The target was an antibiotic biosynthesis monooxygenase from Streptomyces, or possibly one domain of it: MIIVHGTTHVAPESRDAFLEEAKGTIALSLAEAGCMAYTCSEDITRPGTFHWIEEWADLETFNAHADAAHHLDFIRALADSTRIIRSAPPSGTYFDAEPLDAQRRAAMGFSISSAPGHIPS

The starting design was a 67-residue minibinder: MRLKVDKARRRVTLENDPNPDFSFEYEIEYDSDDEIPDLIRYLLQLAFGKDPDSVEEIHDEVMAALS

Co-folded model of the target and the binder:
């Protein structure tokens, strides 16, 4: 079981374009094999904040969704129509890592979760 | 941008840096640690989806860091 919880924050001028694209991809995602839940809800106390809940039966069905044309089109449409984040890797804002060897990981009491984007890199 | 892998809780998390037009935070709960590479790729596609070369370059760097 793969469970996704996402939160997206969309500027007011981009909200209607975001909703139009989201509705399309939600309907198609719900029809995919292994999709058990796929919802997007606006937070009534924080307009422009959207909560996503997805449930996928297994990694195979989740990967098929990740590669689905409608999902990739949704990602592309967000980049083109709302002028949200233009990522070529943002200078100094993407995962800036030196590879962590096993000794360094053990000394840190490791999971990479302790600040992977902020690990001294 | 912040990527986190928490194996004890079986979670992978990605958030972009805040900007005025769009930001996100995503958390994926999984069953087995061998699923992590695909989940990281998905999250990177979400962040860099119109630049697939950057997705694969960053994915390679993250996998090397986790090894």
């Amino acid at each position: 079981m793969i469970i996704v919880h996402g939160t997206t924050h969309v500027a007011p001028e981009s909200r209607d374009a975001f909703l139009e694209e989201a509705k399309g991809t939600i309907a198609l995602s719900l029809a995919e094999a292994g999709c058990m839940a796929y919802t997007c809800s606006e937070d009534i106390t924080r307009p422009g904040t959207f909560h996503w809940i997805e449930e996928w039966a297994d990694l195979e069905t989740f990967n098929a969704h990740a590669d689905a044309a409608h999902h990739l089109d949704f990602i592309r449409a967000l980049a083109d129509s709302t002028r949200i984040i233009r990522s070529a890797p943002p200078s100094g804002t993407y995962f800036d890592a030196e590879p962590l060897d096993a000794q360094r990981r053990a000394a840190m009491g490791f999971s990479i979760s302790s600040a992977p984007g902020h690990i001294p890199s | 941008m912040r990527l986190k892998v928490d194996k004890a809780r079986r979670r992978v998390t990605l958030e972009n840096d805040p900007n005025p037009d769009f930001s996100f935070e995503y958390e994926i709960e999984y069953d087995s640690d061998d699923e992590i590479p695909d989940l990281i790729r998905y999250l990177l596609q979400l962040a860099f989806g119109k630049d697939p070369d950057s997705v694969e370059e960053i994915h390679d760097e993250v996998m090397a860091a986790l090894s």

The site combined a strand edge with a neighbouring helical surface. The binder's third strand paired with the target's strand along Ile3, His5, Thr7 and His9, while its first helix lay against target Leu59, Phe62, Ala66 and His71. Every structure and binding outcome here is a prediction, unsupported by experimental measurement. Each step modified the incumbent, the best design so far, and was judged against it.

The first step was E29D. Binder Glu29, in the third strand, made a backbone hydrogen bond with target Ile3 and rested against it. The variant was predicted to bind much more weakly, and no reliable complex emerged. Aspartate keeps the charge but is shorter and less suited to strands, which may have unsettled the pairing.

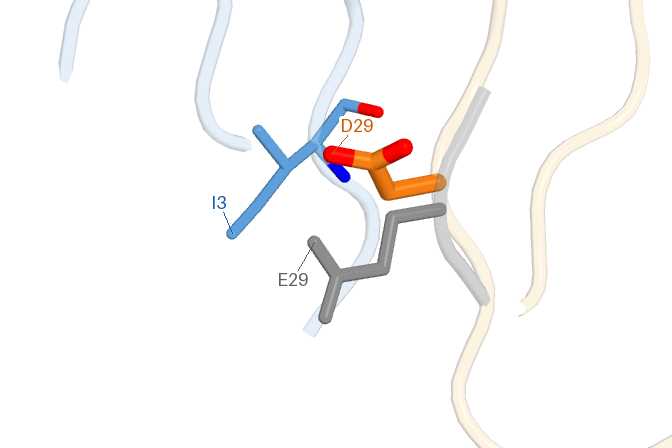
E29D overlaid on the earlier pose near target Ile3, with the old side chain gray, the new one orange and target residues blue. These views use one predicted model apiece and draw its polar contacts as dashes; the discussion ignores those that don't recur across predictions.

D6E lengthened an acidic residue in the binder's first strand that had no consistent target contact. It was predicted to be harmless, though no help, and was not kept. Glutamate also found no lasting partner, so its extra reach probably mattered little.

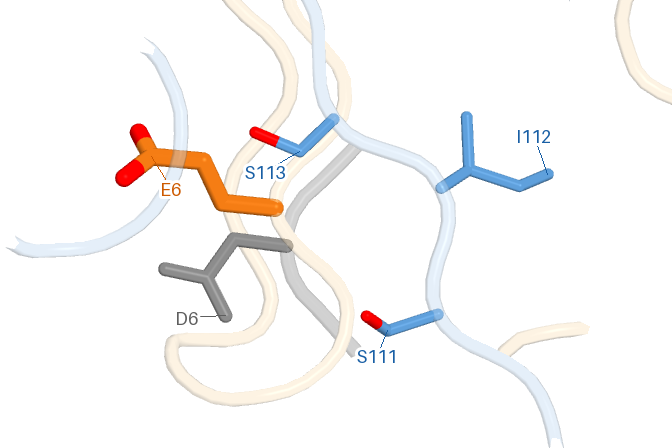
D6E near target Ser111, Ile112 and Ser113.

E29D/D31L paired the shorter acid with a loop change. Besides binder Glu29's contact with target Ile3, this affected binder Asp31, which touched target Met1 and hydrogen-bonded to its backbone. A large predicted loss followed, with no dependable placement. Leucine's side chain cannot form that bond, but E29D alone had already been enough for such a loss.

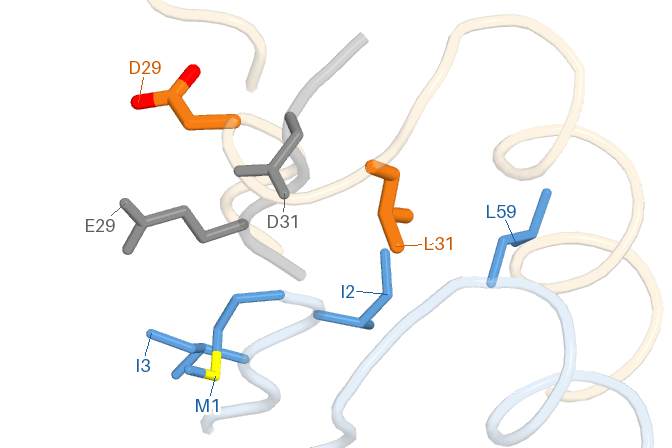
E29D/D31L overlaid on the earlier pose near target Met1, Ile2, Ile3 and Leu59.

N19Y/E35I replaced binder Asn19, a loop residue without a stable target contact, and Glu35, which leaned on target Leu59 from the first helix. The pair was predicted to be very harmful, leaving the docking uncertain. Isoleucine might seem a good neighbour for leucine, but its branching suits helices less well. Neither change was tested separately, so the cause remained open.

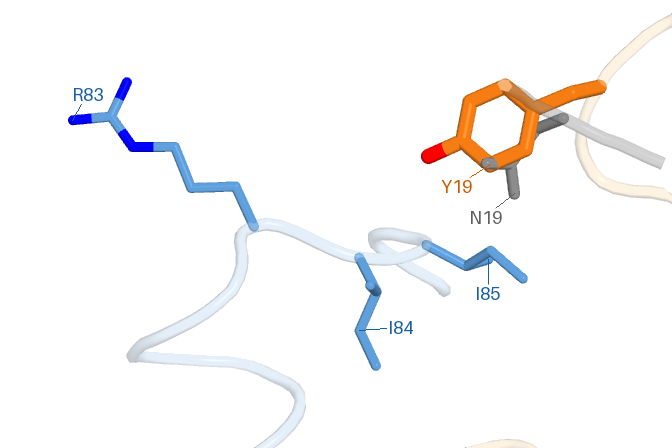
N19Y overlaid on the earlier pose near target Arg83, Ile84 and Ile85.

In D38S, the old residue on the binder's first helix touched target Leu59 and Asn63 and hydrogen-bonded to the latter. Predicted binding was about unchanged, and the incumbent stayed. The binder repositioned, with serine touching only Leu59, suggesting that the bond to Asn63 was dispensable.

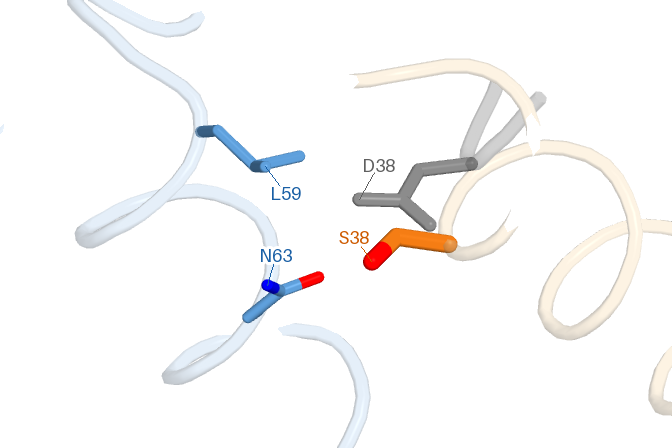
D38S near target Leu59 and Asn63.

Q45V altered the same helix, where binder Gln45 only grazed target Ala66 and Ile75. This brought a large predicted loss and no trustworthy binding geometry. Such faint contacts hardly explain it, but valine's weaker helix preference may have mattered.

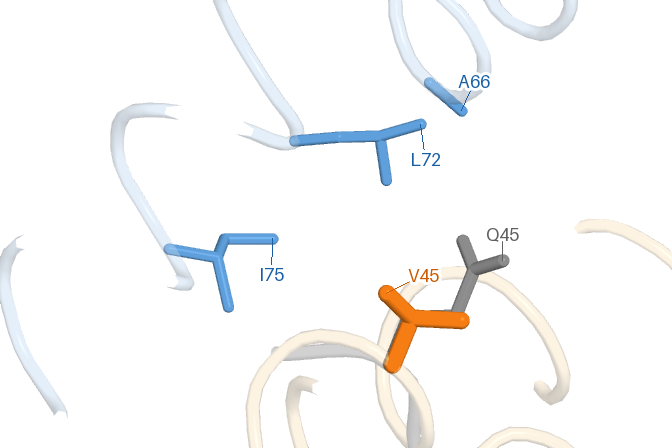
Q45V overlaid on the earlier pose near target Ala66, Leu72 and Ile75.

A47P came further along that helix, where binder Ala47 had no regular contact with the target. The variant was predicted to bind far more weakly and could not be placed with confidence. Proline lacks the amide hydrogen used in helical bonding, so it probably distorted a helix that carried other contacts.

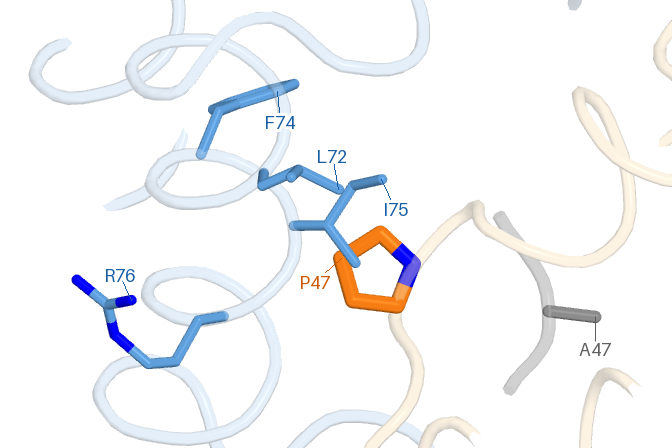
A47P overlaid on the earlier pose near target Leu72, Phe74, Ile75 and Arg76.

L3A trimmed a residue in the binder's first strand that just brushed target Ile112. It was predicted to be strongly harmful, with no convincing complex. The contact seemed too slight to be responsible, and leucine may instead have supported the binder's own fold.

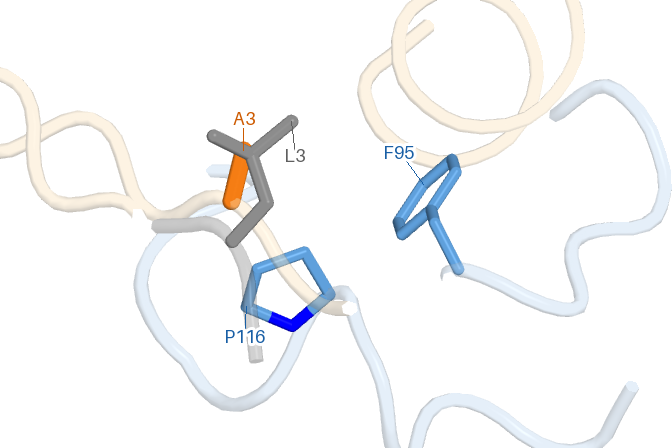
L3A overlaid on the earlier pose near target Phe95 and Pro116.

E27P changed the middle of the third strand, where binder Glu27 shared a backbone hydrogen bond with target His5. The predicted loss was large, and the binding mode became uncertain. Proline cannot donate a backbone hydrogen bond and fits poorly within a sheet, so it likely interrupted the pairing.

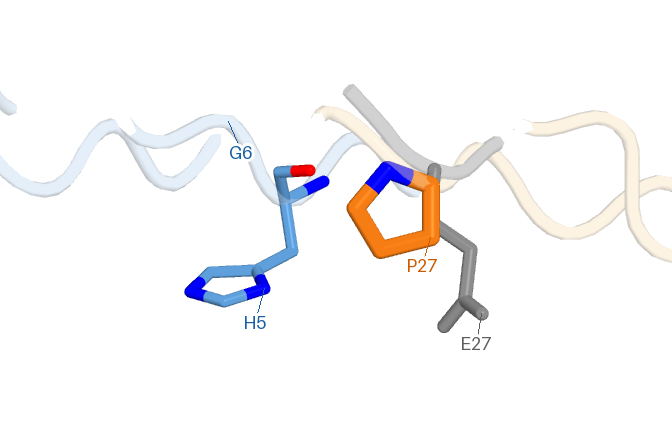
E27P overlaid on the earlier pose near target His5 and Gly6.

V5L enlarged binder Val5, a first-strand residue whose backbone bonded to target Ser113. This variant was predicted to bind more weakly. The binder moved, the bond disappeared, and leucine only skimmed target Ser111. Valine's compact, strand-favouring shape may have held this segment in place better.

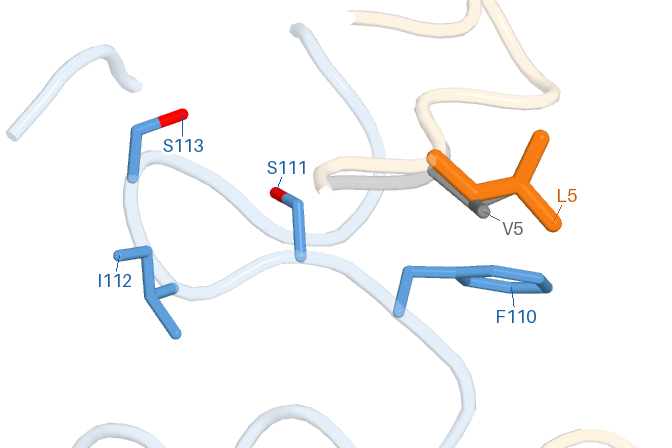
V5L near target Phe110, Ser111, Ile112 and Ser113.

E27F/D38N removed two binder acids: Glu27, backbone-paired with target His5, and Asp38, which touched target Leu59 and bonded to Asn63. Together they were predicted to be very harmful, and no reliable arrangement was found. The tolerance of serine at position 38 cast some suspicion on the bulky phenylalanine, but this step could not separate the two.

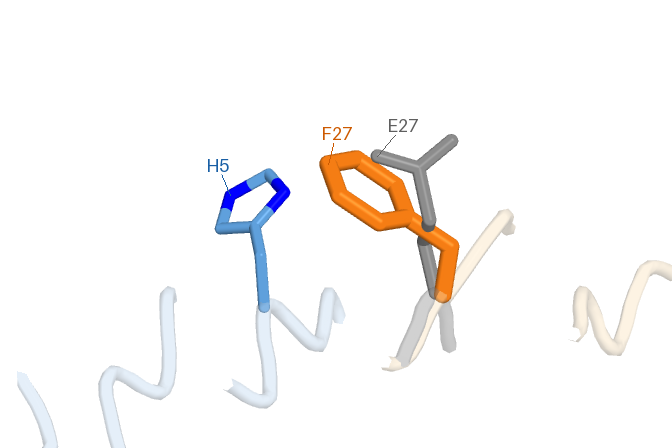
E27F overlaid on the earlier pose near target His5.

Y26F removed the hydroxyl from binder Tyr26, whose side chain lay over target Val4, Gly6 and Thr8 from the third strand. The variant was predicted to bind more tightly and became the incumbent. The binder settled differently, with phenylalanine touching Gly6 and Thr8, still meeting Val4 and now reaching target Trp52. Glycine leaves room for a ring, and this largely nonpolar patch probably favoured one with no hydroxyl to bury.

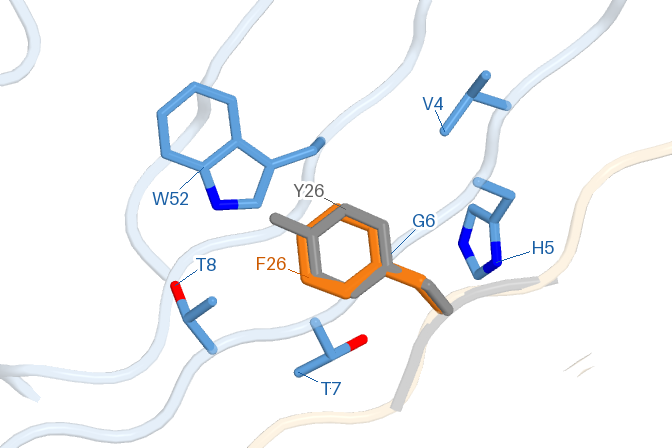
Y26F, with the old binder overlaid on the new pose, near target Val4, His5, Gly6, Thr7, Thr8 and Trp52.

With Phe26 in place, E57Y changed a residue in the binder's second helix that lightly touched target Leu100 and Arg105. The result was a large predicted loss, without a credible docking. Those marginal contacts did not explain it, although exchanging an acid for a bulky ring near arginine may have been unfavourable.

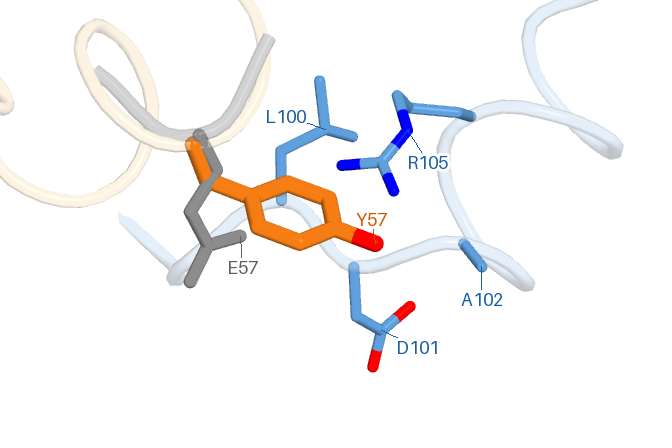
E57Y overlaid on the earlier pose near target Leu100, Asp101, Ala102 and Arg105.

E27T/K50A replaced binder Glu27, backbone-bonded to target His5, and the loop residue Lys50, which now lay against target Ala79 and Ala97. The pair gave a large predicted gain and joined Y26F in the incumbent. Thr27 kept the backbone bond and also nestled against His5, while Ala50 met target Arg76. Elsewhere, binder Phe24 gained contact with target Thr8, and binder Glu29 touched and hydrogen-bonded to His5. Threonine suits strands and is compact, unlike the phenylalanine tried here, while losing lysine may have eased repulsion near Arg76. Neither change could be credited alone.

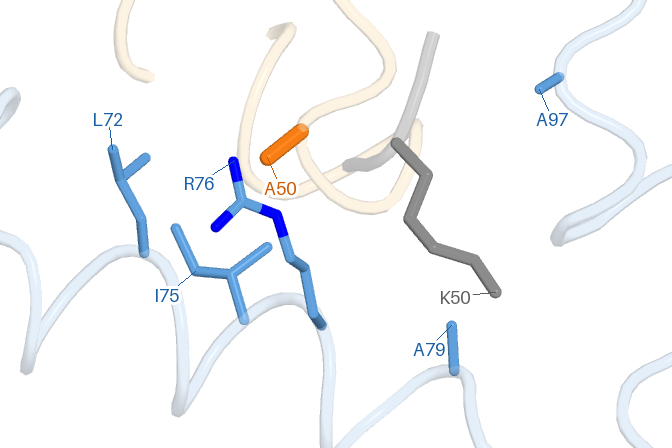
K50A near target Leu72, Ile75, Arg76, Ala79 and Ala97.

D21F was made on this new incumbent, in the loop before the third strand. Binder Asp21 bonded to target Ala11 through the backbone and also hydrogen-bonded to target Ser87. The variant was predicted to bind much more weakly. Phenylalanine kept the backbone bond and touched Ala11, but the Ser87 bond vanished and the binder shifted. Binder Phe22 lost target Ile85, and binder Glu29 lost His5. Aspartate's polar link may have helped position the whole strand.

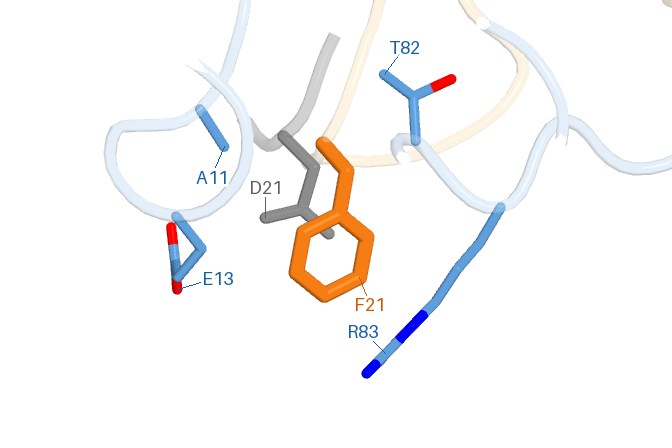
D21F, with the old binder overlaid on the new pose, near target Ala11, Glu13, Thr82 and Arg83.

D21F/F22V again replaced binder Asp21, the partner of target Ala11 and Ser87, along with its neighbour Phe22. That ring sat among target Thr8, Val10, Leu78, Ile85, Tyr94 and Phe95. The outcome was a predicted loss, though smaller than with D21F alone. Val22 scarcely reached target His9, while Phe21 kept the backbone bond and touched target Ala11, Glu13 and Ile85. Binder Glu57 gained a salt bridge to target Arg105, which binder Ile58 also contacted. These additions may have partly offset the missing Ser87 bond and the vacated pocket.

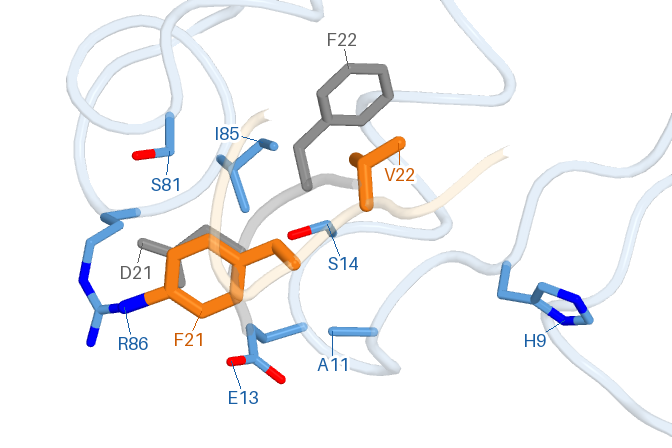
D21F/F22V near target His9, Ala11, Glu13, Ser14, Ser81, Ile85 and Arg86.

F22V on its own shrank the binder ring occupying that pocket, between target Val10, Leu78, Ile85 and their neighbours. It was predicted to be strongly harmful. Valine again made only glancing contact with target His9, the binder moved, and its Asp21 lost the bond to target Ser87. Valine was probably too small for the pocket. Both single changes fared worse than their combination, perhaps because the double variant still had one ring able to reach target Ile85.

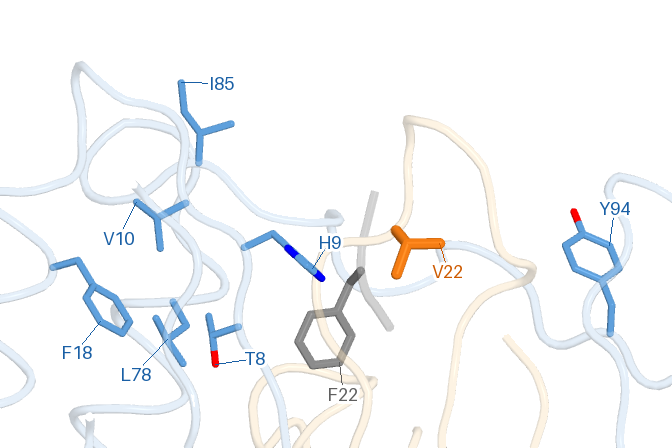
F22V near target Thr8, His9, Val10, Phe18, Leu78, Ile85 and Tyr94.

The best design overall carried Y26F/E27T/K50A and was predicted to bind far more tightly than the start, with a confidently modelled interface: MRLKVDKARRRVTLENDPNPDFSFEFTIEYDSDDEIPDLIRYLLQLAFGADPDSVEEIHDEVMAALS

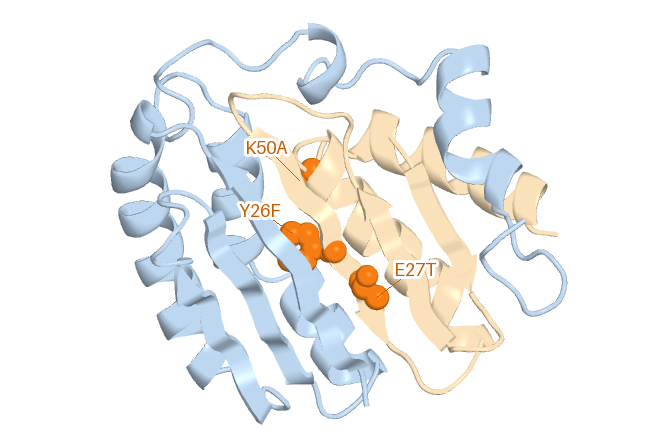
The final complex, with the target pale blue, the binder pale orange and side chains differing from the start as orange spheres.

For this target, the predictions favour an unbroken binder strand paired along target Ile3 to His9. On the binder, they favour phenylalanine at 22 for the hydrophobic pocket and at 26 over target Gly6 and Trp52, with Asp21 bonding to target Ser87 and Glu29 reaching target His5. Compact Thr27 beside His5 and small, neutral Ala50 beside target Arg76 are favoured as a pair. Binder Leu39 and Tyr42 provide nonpolar and aromatic cover for target Phe62, and the second helix meets the target around Leu100 and Arg105, although no step tested positions 39 and 42.

The predictions argue against proline in the binder's pairing strand or first helix, shortening Glu29, shrinking Phe22, enlarging Val5 or putting a ring at 21 or 57. They also counsel care at binder Leu3, Gln45 and Ala47, where side chains with little or no target contact may support the shape that presents the interface.